Reshaping a nanobody against a bacterial HPt domain

An asparagine sits on one of this target's helices, offering an amide that can both donate and accept hydrogen bonds. Beside it lies a hydrophobic patch with charged residues around its edge. The target is an HPt domain-containing protein from unclassified Acidobacteriota, possibly one domain of a longer chain, and the binder is a nanobody. All structures here were computed, and every verdict reflects a prediction about the interface rather than a measured affinity.

Target sequence: MAKNFIDLEELLERTENDRELMRDLLTIFKEEFPQRHQALREAVKSVNATQVVMEAHALKGMLSNLAAVEAATAVGELERLGRKNETSKFLESLSRFEAIAKELSRQVEACMAEVSG

Starting nanobody: EVQLVESGGGLVQPGGSLTLSCAASGFSFRMYRMAWYRQAPGKKRELVAFIDIRGKTNYMDSVKGRFTISRDNAKNSVYLQMNSLRAEDTAVYYCAAKGISEPEDSWGQGTLVTVSS

Backbone model:
Amino acid sequence: MAKNFIDLEELLERTENDRELMRDLLTIFKEEFPQRHQALREAVKSVNATQVVMEAHALKGMLSNLAAVEAATAVGELERLGRKNETSKFLESLSRFEAIAKELSRQVEACMAEVSG
Amino acid sequence: EVQLVESGGGLVQPGGSLTLSCAASGFSFRMYRMAWYRQAPGKKRELVAFIDIRGKTNYMDSVKGRFTISRDNAKNSVYLQMNSLRAEDTAVYYCAAKGISEPEDSWGQGTLVTVSS
Repeated sequence: MAKNFIDLEELLERTENDRELMRDLLTIFKEEFPQRHQALREAVKSVNATQVVMEAHALKGMLSNLAAVEAATAVGELERLGRKNETSKFLESLSRFEAIAKELSRQVEACMAEVSG
Repeated sequence: EVQLVESGGGLVQPGGSLTLSCAASGFSFRMYRMAWYRQAPGKKRELVAFIDIRGKTNYMDSVKGRFTISRDNAKNSVYLQMNSLRAEDTAVYYCAAKGISEPEDSWGQGTLVTVSS
């Protein structure tokens, strides 16, 4: 594992060391990410490029606001593929994003415990 | 696709009141700070009111005590209650969504407020 997908120092800096704001952002992510992730999966499965663009863009914004840059870049690739209608690459790109997102979600849980704590 | 749609503008006499609304979609509304800006003809756009993700507010000096910004996260909406309107409040009012980590704000198309006898 070794790689951090959420940069807590960067997030603290961007929130002006407001730990409650950080906790709120992480909570919003935890509550909203599963629904948007599922919508992205369904859009990829149905090969709906327009919907992939919409869901990937929303996820990219959410991840950027957490300073989760690598995850945001990975889902941003899905957005790019959708805009170019390169739908044959959707499954490969989604798989790469999901590997990052799984580890990110574990790290968010750890961050929430640490920030609360 | 980020969308911000302002409404509630119109013609009102000095001393009157208006409520502006901004309906948001296409992003995680709860993660965004929201603001109202205004631009009078020939003038630069200026920040009027600001509300963060926890509901903490700030106002420009000339509107303090007369204007109130609020947000309803369940309705993905932000509001500006404008009381004791003056001719100098005449402007196009813009809703803006301000991400913590995003470099550019998202903007609505604006709603015109005219304060005139």

Residues are numbered sequentially along each chain, not by an antibody scheme. In the starting model, the nanobody's CDR1 and CDR3 loops met at that asparagine, target N65, while CDR2 lay against target L21 and L25. Each variant made one swap in the template, meaning the best design so far.

The first variant was M31L, in CDR1, where the methionine rested against target L25, I28, F29 and M62. It ranked lower than the template. Leucine kept the rest of these contacts but lost F29, which suggests that it was too short to fill the patch as well.

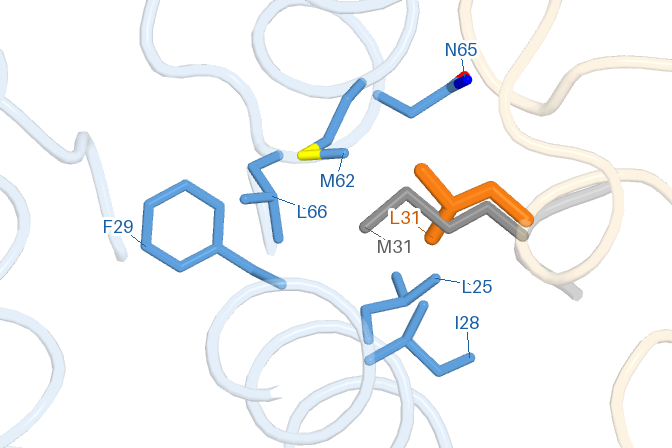
M31L near target L25, I28, F29 and M62, with the old side chain in gray, the new one in orange and target residues in blue. In every panel, a dashed line is a polar contact in that particular model; some don't hold up in repeat predictions, and the text doesn't count them.

Next door, R30K replaced an arginine that lay along target I28 and formed salt bridges with E31 and E32. Predicted binding was reduced. Lysine held only the bridge to E31. The charge was the same, so the difference probably lay in arginine's broad guanidinium group, which can span neighboring carboxylates.

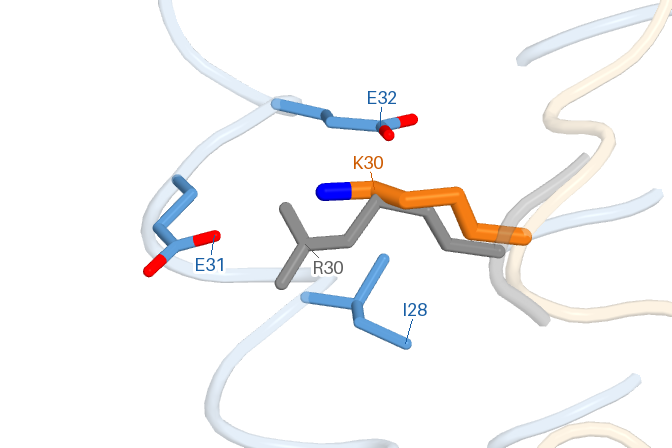
R30K beside target I28, E31 and E32.

R30L exchanged the same salt-bridging arginine for a hydrophobic residue. This variant ranked far lower, and the nanobody could not be placed on the target with confidence. That left no contacts to interpret, though losing the charge pairing is a plausible cause.

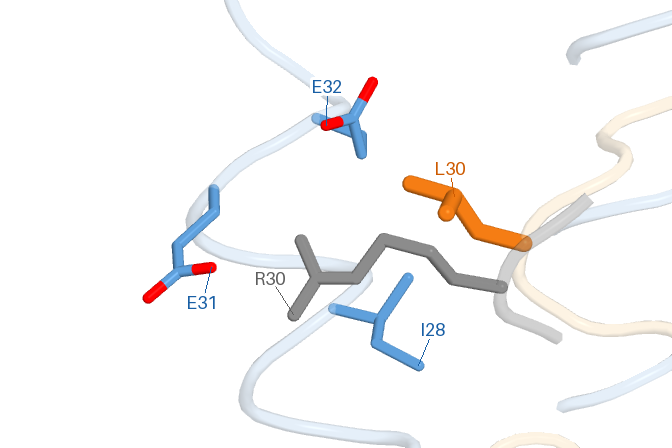
R30L, shown with target I28, E31 and E32.

In CDR3, G99T added a side chain where glycine had only grazed target N65. The swap was predicted to impair binding. Threonine hydrogen-bonded to N65, and binder M31 and S101 gained contacts there too, but S101 lost its hydrogen bond to target R14. A branched residue may have constrained a loop that benefited from glycine's flexibility.

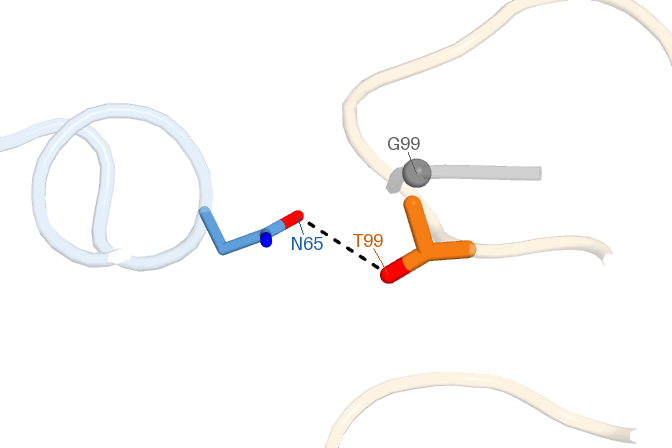
G99T next to target N65.

M31I put isoleucine in place of the methionine touching target L25, I28, F29 and M62. The result was a poorer predicted binder. Isoleucine traded F29 for target N65, and binder S101 gained a hydrogen bond to the N65 backbone. As with leucine, a shorter reach into the patch is the likely cost.

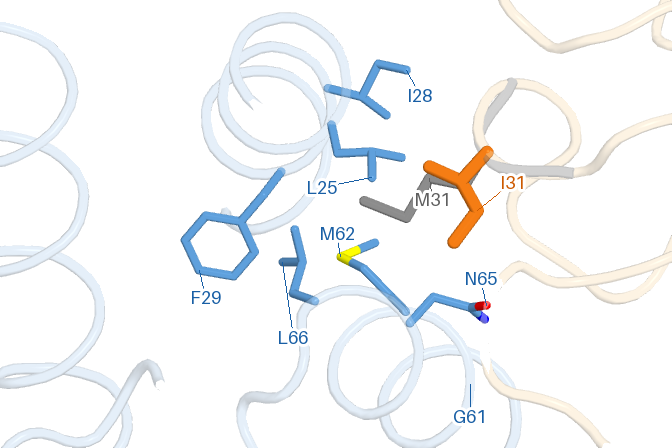
M31I among target L25, I28, F29, M62 and N65.

M31Y offered that same patch an aromatic ring instead of methionine. Predicted binding was essentially unchanged, and the template kept M31. Tyrosine lay against target L25, I28, M62 and N65 and hydrogen-bonded to the backbones of L25 and F29. Elsewhere, binder E1 paired with target R83, and binder S28 touched target M62. Tyrosine's length may have let it stand in for methionine.

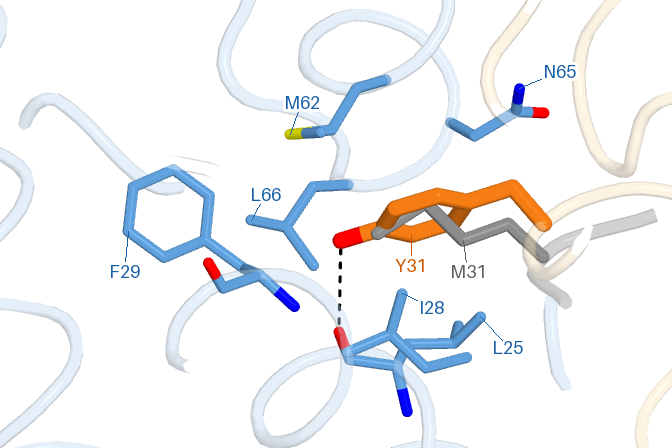
M31Y with target L25, I28, F29, M62 and N65.

At the start of CDR1, G26Y replaced a glycine that only brushed target A58. The variant ranked higher and became the template. The tyrosine itself had no consistent partner in this model. Binder F27 now leaned on target R36 and binder S101 on target N65, while hydrogen bonds from binder S28 to target E32 and from the S101 backbone to N65 disappeared. These contacts do not clearly explain the gain.

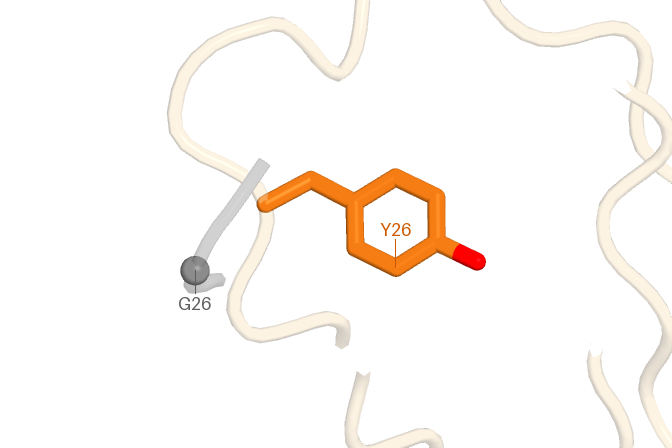
G26Y, with no target residue close enough to be drawn.

M31I was then tried with Y26 in place, where the methionine touched target L66 as well as L25, I28, F29 and M62. It was predicted to destabilize the complex. Isoleucine picked up N65 but missed F29 and L66, and binder S101 regained its backbone hydrogen bond to N65. Those additions apparently could not make up for shallower packing.

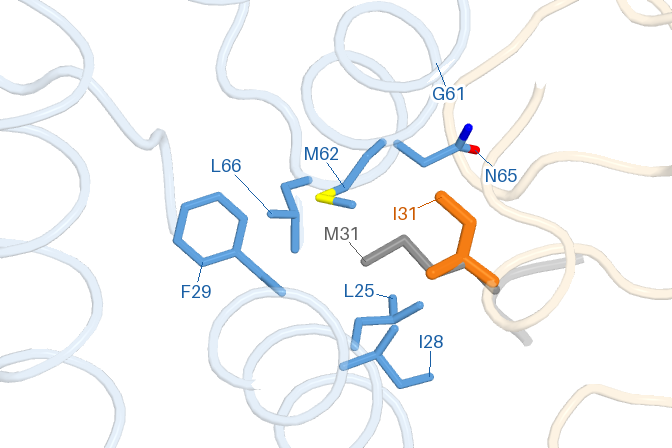
M31I on the Y26 template, near target L25, I28, F29, M62, N65 and L66.

I100Y changed a CDR3 isoleucine that sat against target R14 and L25, its backbone hydrogen-bonded to N65. Predicted binding improved, making G26Y/I100Y the template. Tyrosine kept the N65 bond, added a backbone hydrogen bond to R14 and spread across target T15, L21 and L25. Binder S28 regained target E32 and binder S101 shifted its packing from N65 to S64, while binder F27 let go of target R36. The broad ring probably covered this surface better than isoleucine could.

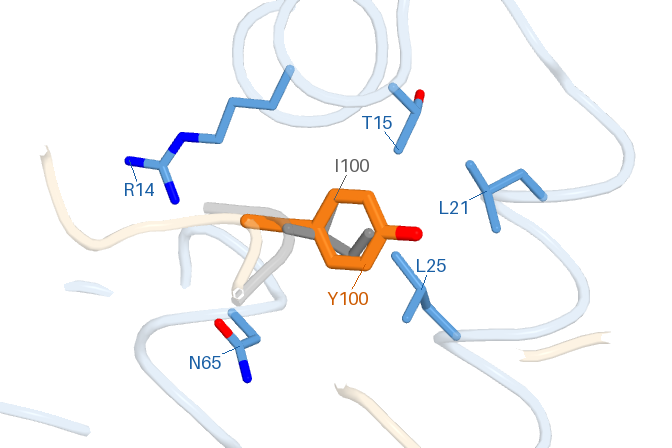
I100Y amid target R14, T15, L21, L25 and N65.

Further along CDR3, E102T replaced a glutamate with no lasting target contact. It ranked about level with the template and was not kept. Threonine touched target S64, but binder S101 lost its own contact there, and binder Y100 lost its backbone bond to target R14. With some new packing on target N65 and E20, gains and losses may have cancelled.

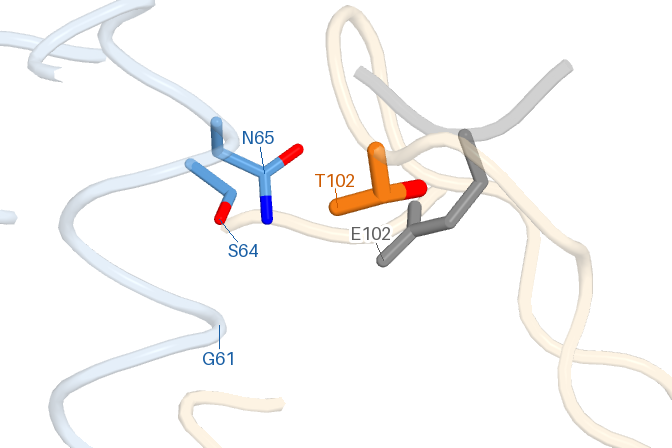
E102T near target G61, S64 and N65.

M31V shortened the side chain that reached target L25, I28, F29, M62 and L66. This variant ranked lower. Valine touched only L25, I28 and N65, again suggesting an underfilled patch. In CDR3, S101 gained a hydrogen bond to the backbone of target S64, while Y100 lost its bond to target R14.

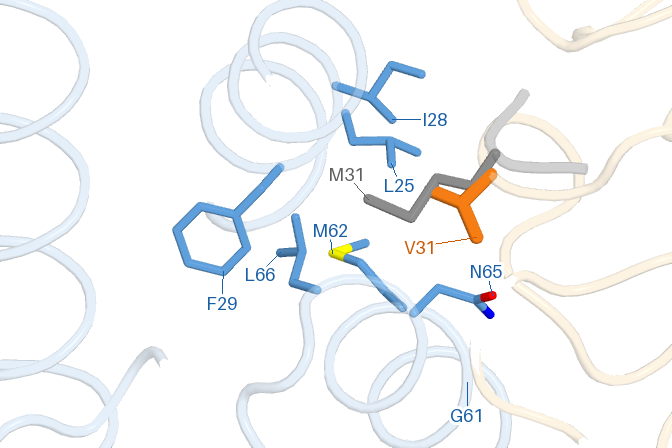
M31V with target L25, I28, F29, M62, N65 and L66.

S28T added a methyl group to the CDR1 serine that hydrogen-bonded to target E32. Predicted binding stayed about the same, so serine remained. Threonine rested against target E32 and M62 without the hydrogen bond, and binder R54 lost its packing on target D24. This looks like a roughly even trade.

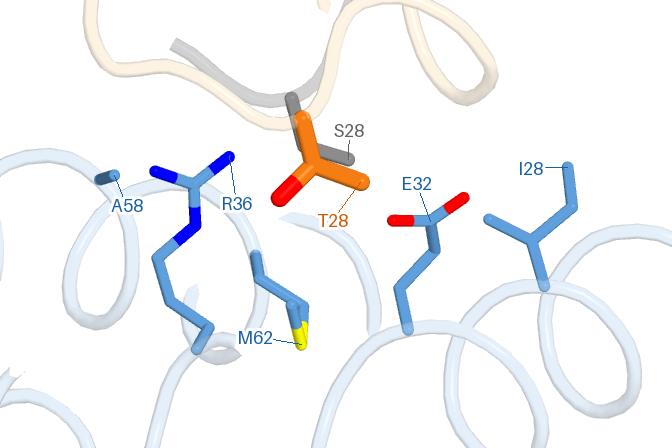
S28T near target E32, R36 and M62.

R30Y put a neutral ring where arginine had touched target I28 and paired with E31 and E32. It was a far poorer predicted binder. Tyrosine lay against target I28, E32 and M62, and binder F27 reached target M54, but the salt bridges were gone, as was the bond from binder S28 to E32. Extra packing seems a poor substitute for a positive charge beside these glutamates.

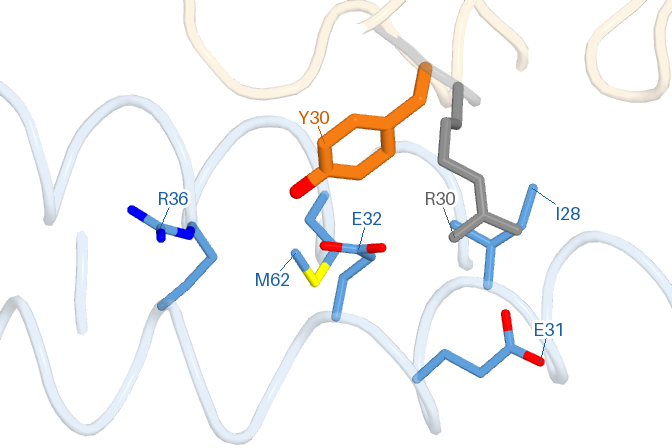
R30Y beside target I28, E31, E32 and M62.

Y100L removed the CDR3 ring that covered target T15, L21 and L25, at a position with backbone bonds to R14 and N65. Predicted binding was reduced. Leucine retained only the L25 contact and the N65 bond. Together with the original isoleucine, this suggests that the position rewards tyrosine's reach and breadth beyond simple hydrophobicity.

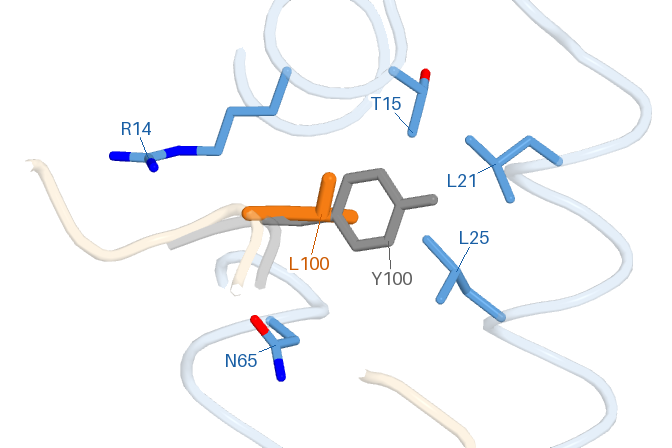
Y100L among target R14, T15, L21, L25 and N65.

R30I placed a branched hydrocarbon at the position bridging target E31 and E32. The swap was predicted to impair binding severely. Isoleucine touched only target I28, and hydrogen bonds from binder S28 to target E32 and binder Y100 to target R14 were lost. Every neutral replacement had cost more than lysine did, pointing to charge as the main requirement.

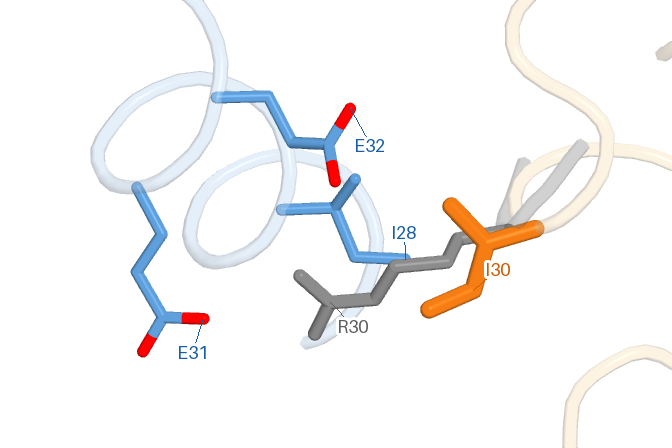
R30I next to target I28, E31 and E32.

In CDR2, R54M replaced an arginine that, in this template, formed salt bridges with target D18 and D24 and lay against L21 and D24. The variant ranked lower. Methionine kept only the packing on D24. Binder Y100 and S101 gained contacts with target R14 and N65, respectively, but these presumably did not repay leaving the aspartates without their positive partner.

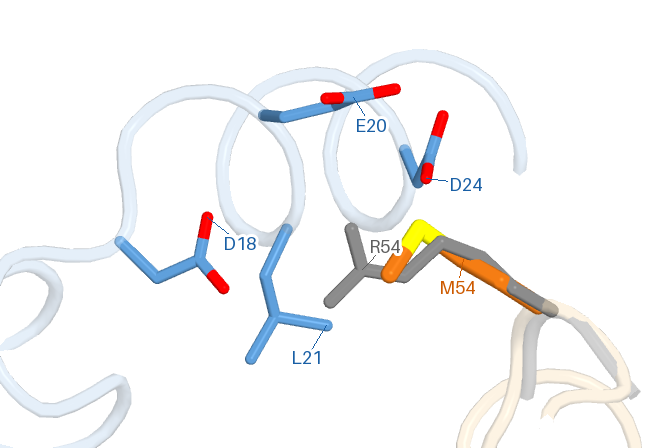
R54M with target D18, E20, L21 and D24.

S101F introduced a large hydrophobic ring in CDR3, where serine had touched target S64 and hydrogen-bonded to N65. It was predicted to stabilize the complex and was carried into the template. Phenylalanine nestled among target L11, R14, T15, M22, N65, L66 and A67, probably filling a largely nonpolar pocket that serine had left open. Elsewhere, binder Q3, Y26 and F27 gained contacts with target H57, E55 and R36, respectively. Binder E1 lost its bond to H57, and binder M31 and R54 lost their packing on target F29 and D24.

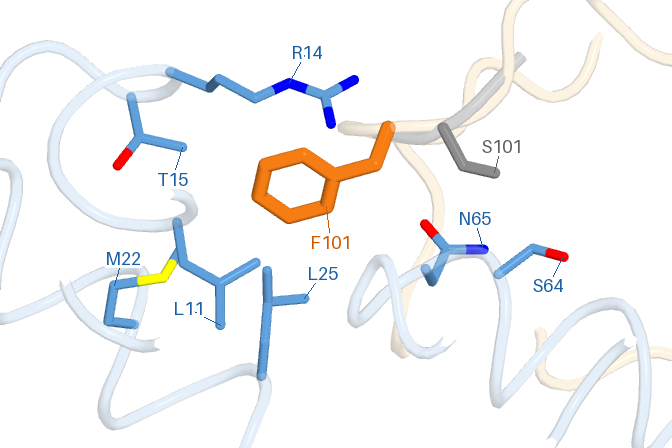
S101F amid target L11, R14, T15, M22 and N65.

Y32P replaced the CDR1 tyrosine that both touched and hydrogen-bonded to target N65. Predicted binding fell sharply, and no reliable arrangement of the complex emerged. Proline lacks tyrosine's aromatic ring and hydroxyl and also restricts the backbone, so either lost contacts or a distorted loop could have been responsible.

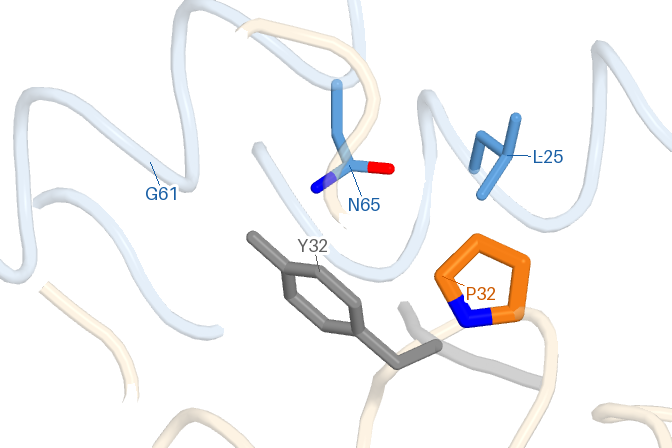
Y32P laid onto the template's pose, with target L25, G61 and N65.

The best design overall was G26Y/I100Y/S101F, which ranked far higher than the starting nanobody and had a confidently predicted interface.

Final nanobody: EVQLVESGGGLVQPGGSLTLSCAASYFSFRMYRMAWYRQAPGKKRELVAFIDIRGKTNYMDSVKGRFTISRDNAKNSVYLQMNSLRAEDTAVYYCAAKGYFEPEDSWGQGTLVTVSS

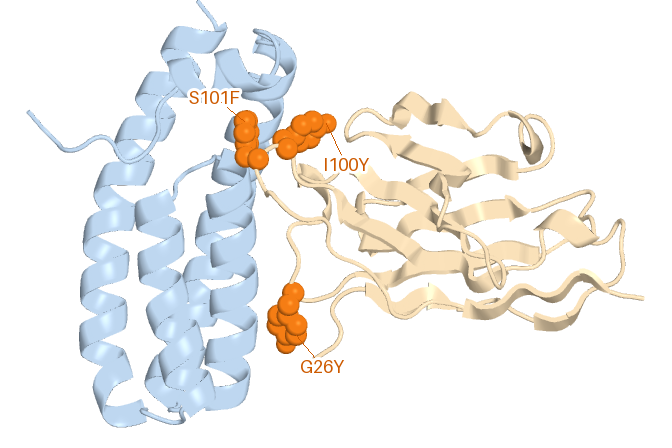
The whole final complex, with the target in pale blue, the binder in pale orange and the side chains that differ from the start as orange spheres.

For this target, the predictions favor large side chains over the hydrophobic center. In CDR3, that means tyrosine at binder position 100 across target L21 and L25, and phenylalanine at 101 in the pocket by target L11, M22 and L66. Binder position 31 needs length against target L25, I28 and M62, with methionine and tyrosine doing about equally well. Tyrosine is also favored over glycine at binder position 26, where it ended up touching target Q51, M54 and E55, although its benefit appeared before those contacts did.

Around that center, the predictions favor arginine at binder position 30, facing target E31 and E32, and at 54, facing target D18 and D24. They also favor keeping binder Y32 and G99 beside target N65. The swaps most worth avoiding are a neutral residue at binder position 30 and proline at 32, followed by lysine at 30, shorter aliphatic side chains at 31 or 100, methionine at 54 and threonine at 99.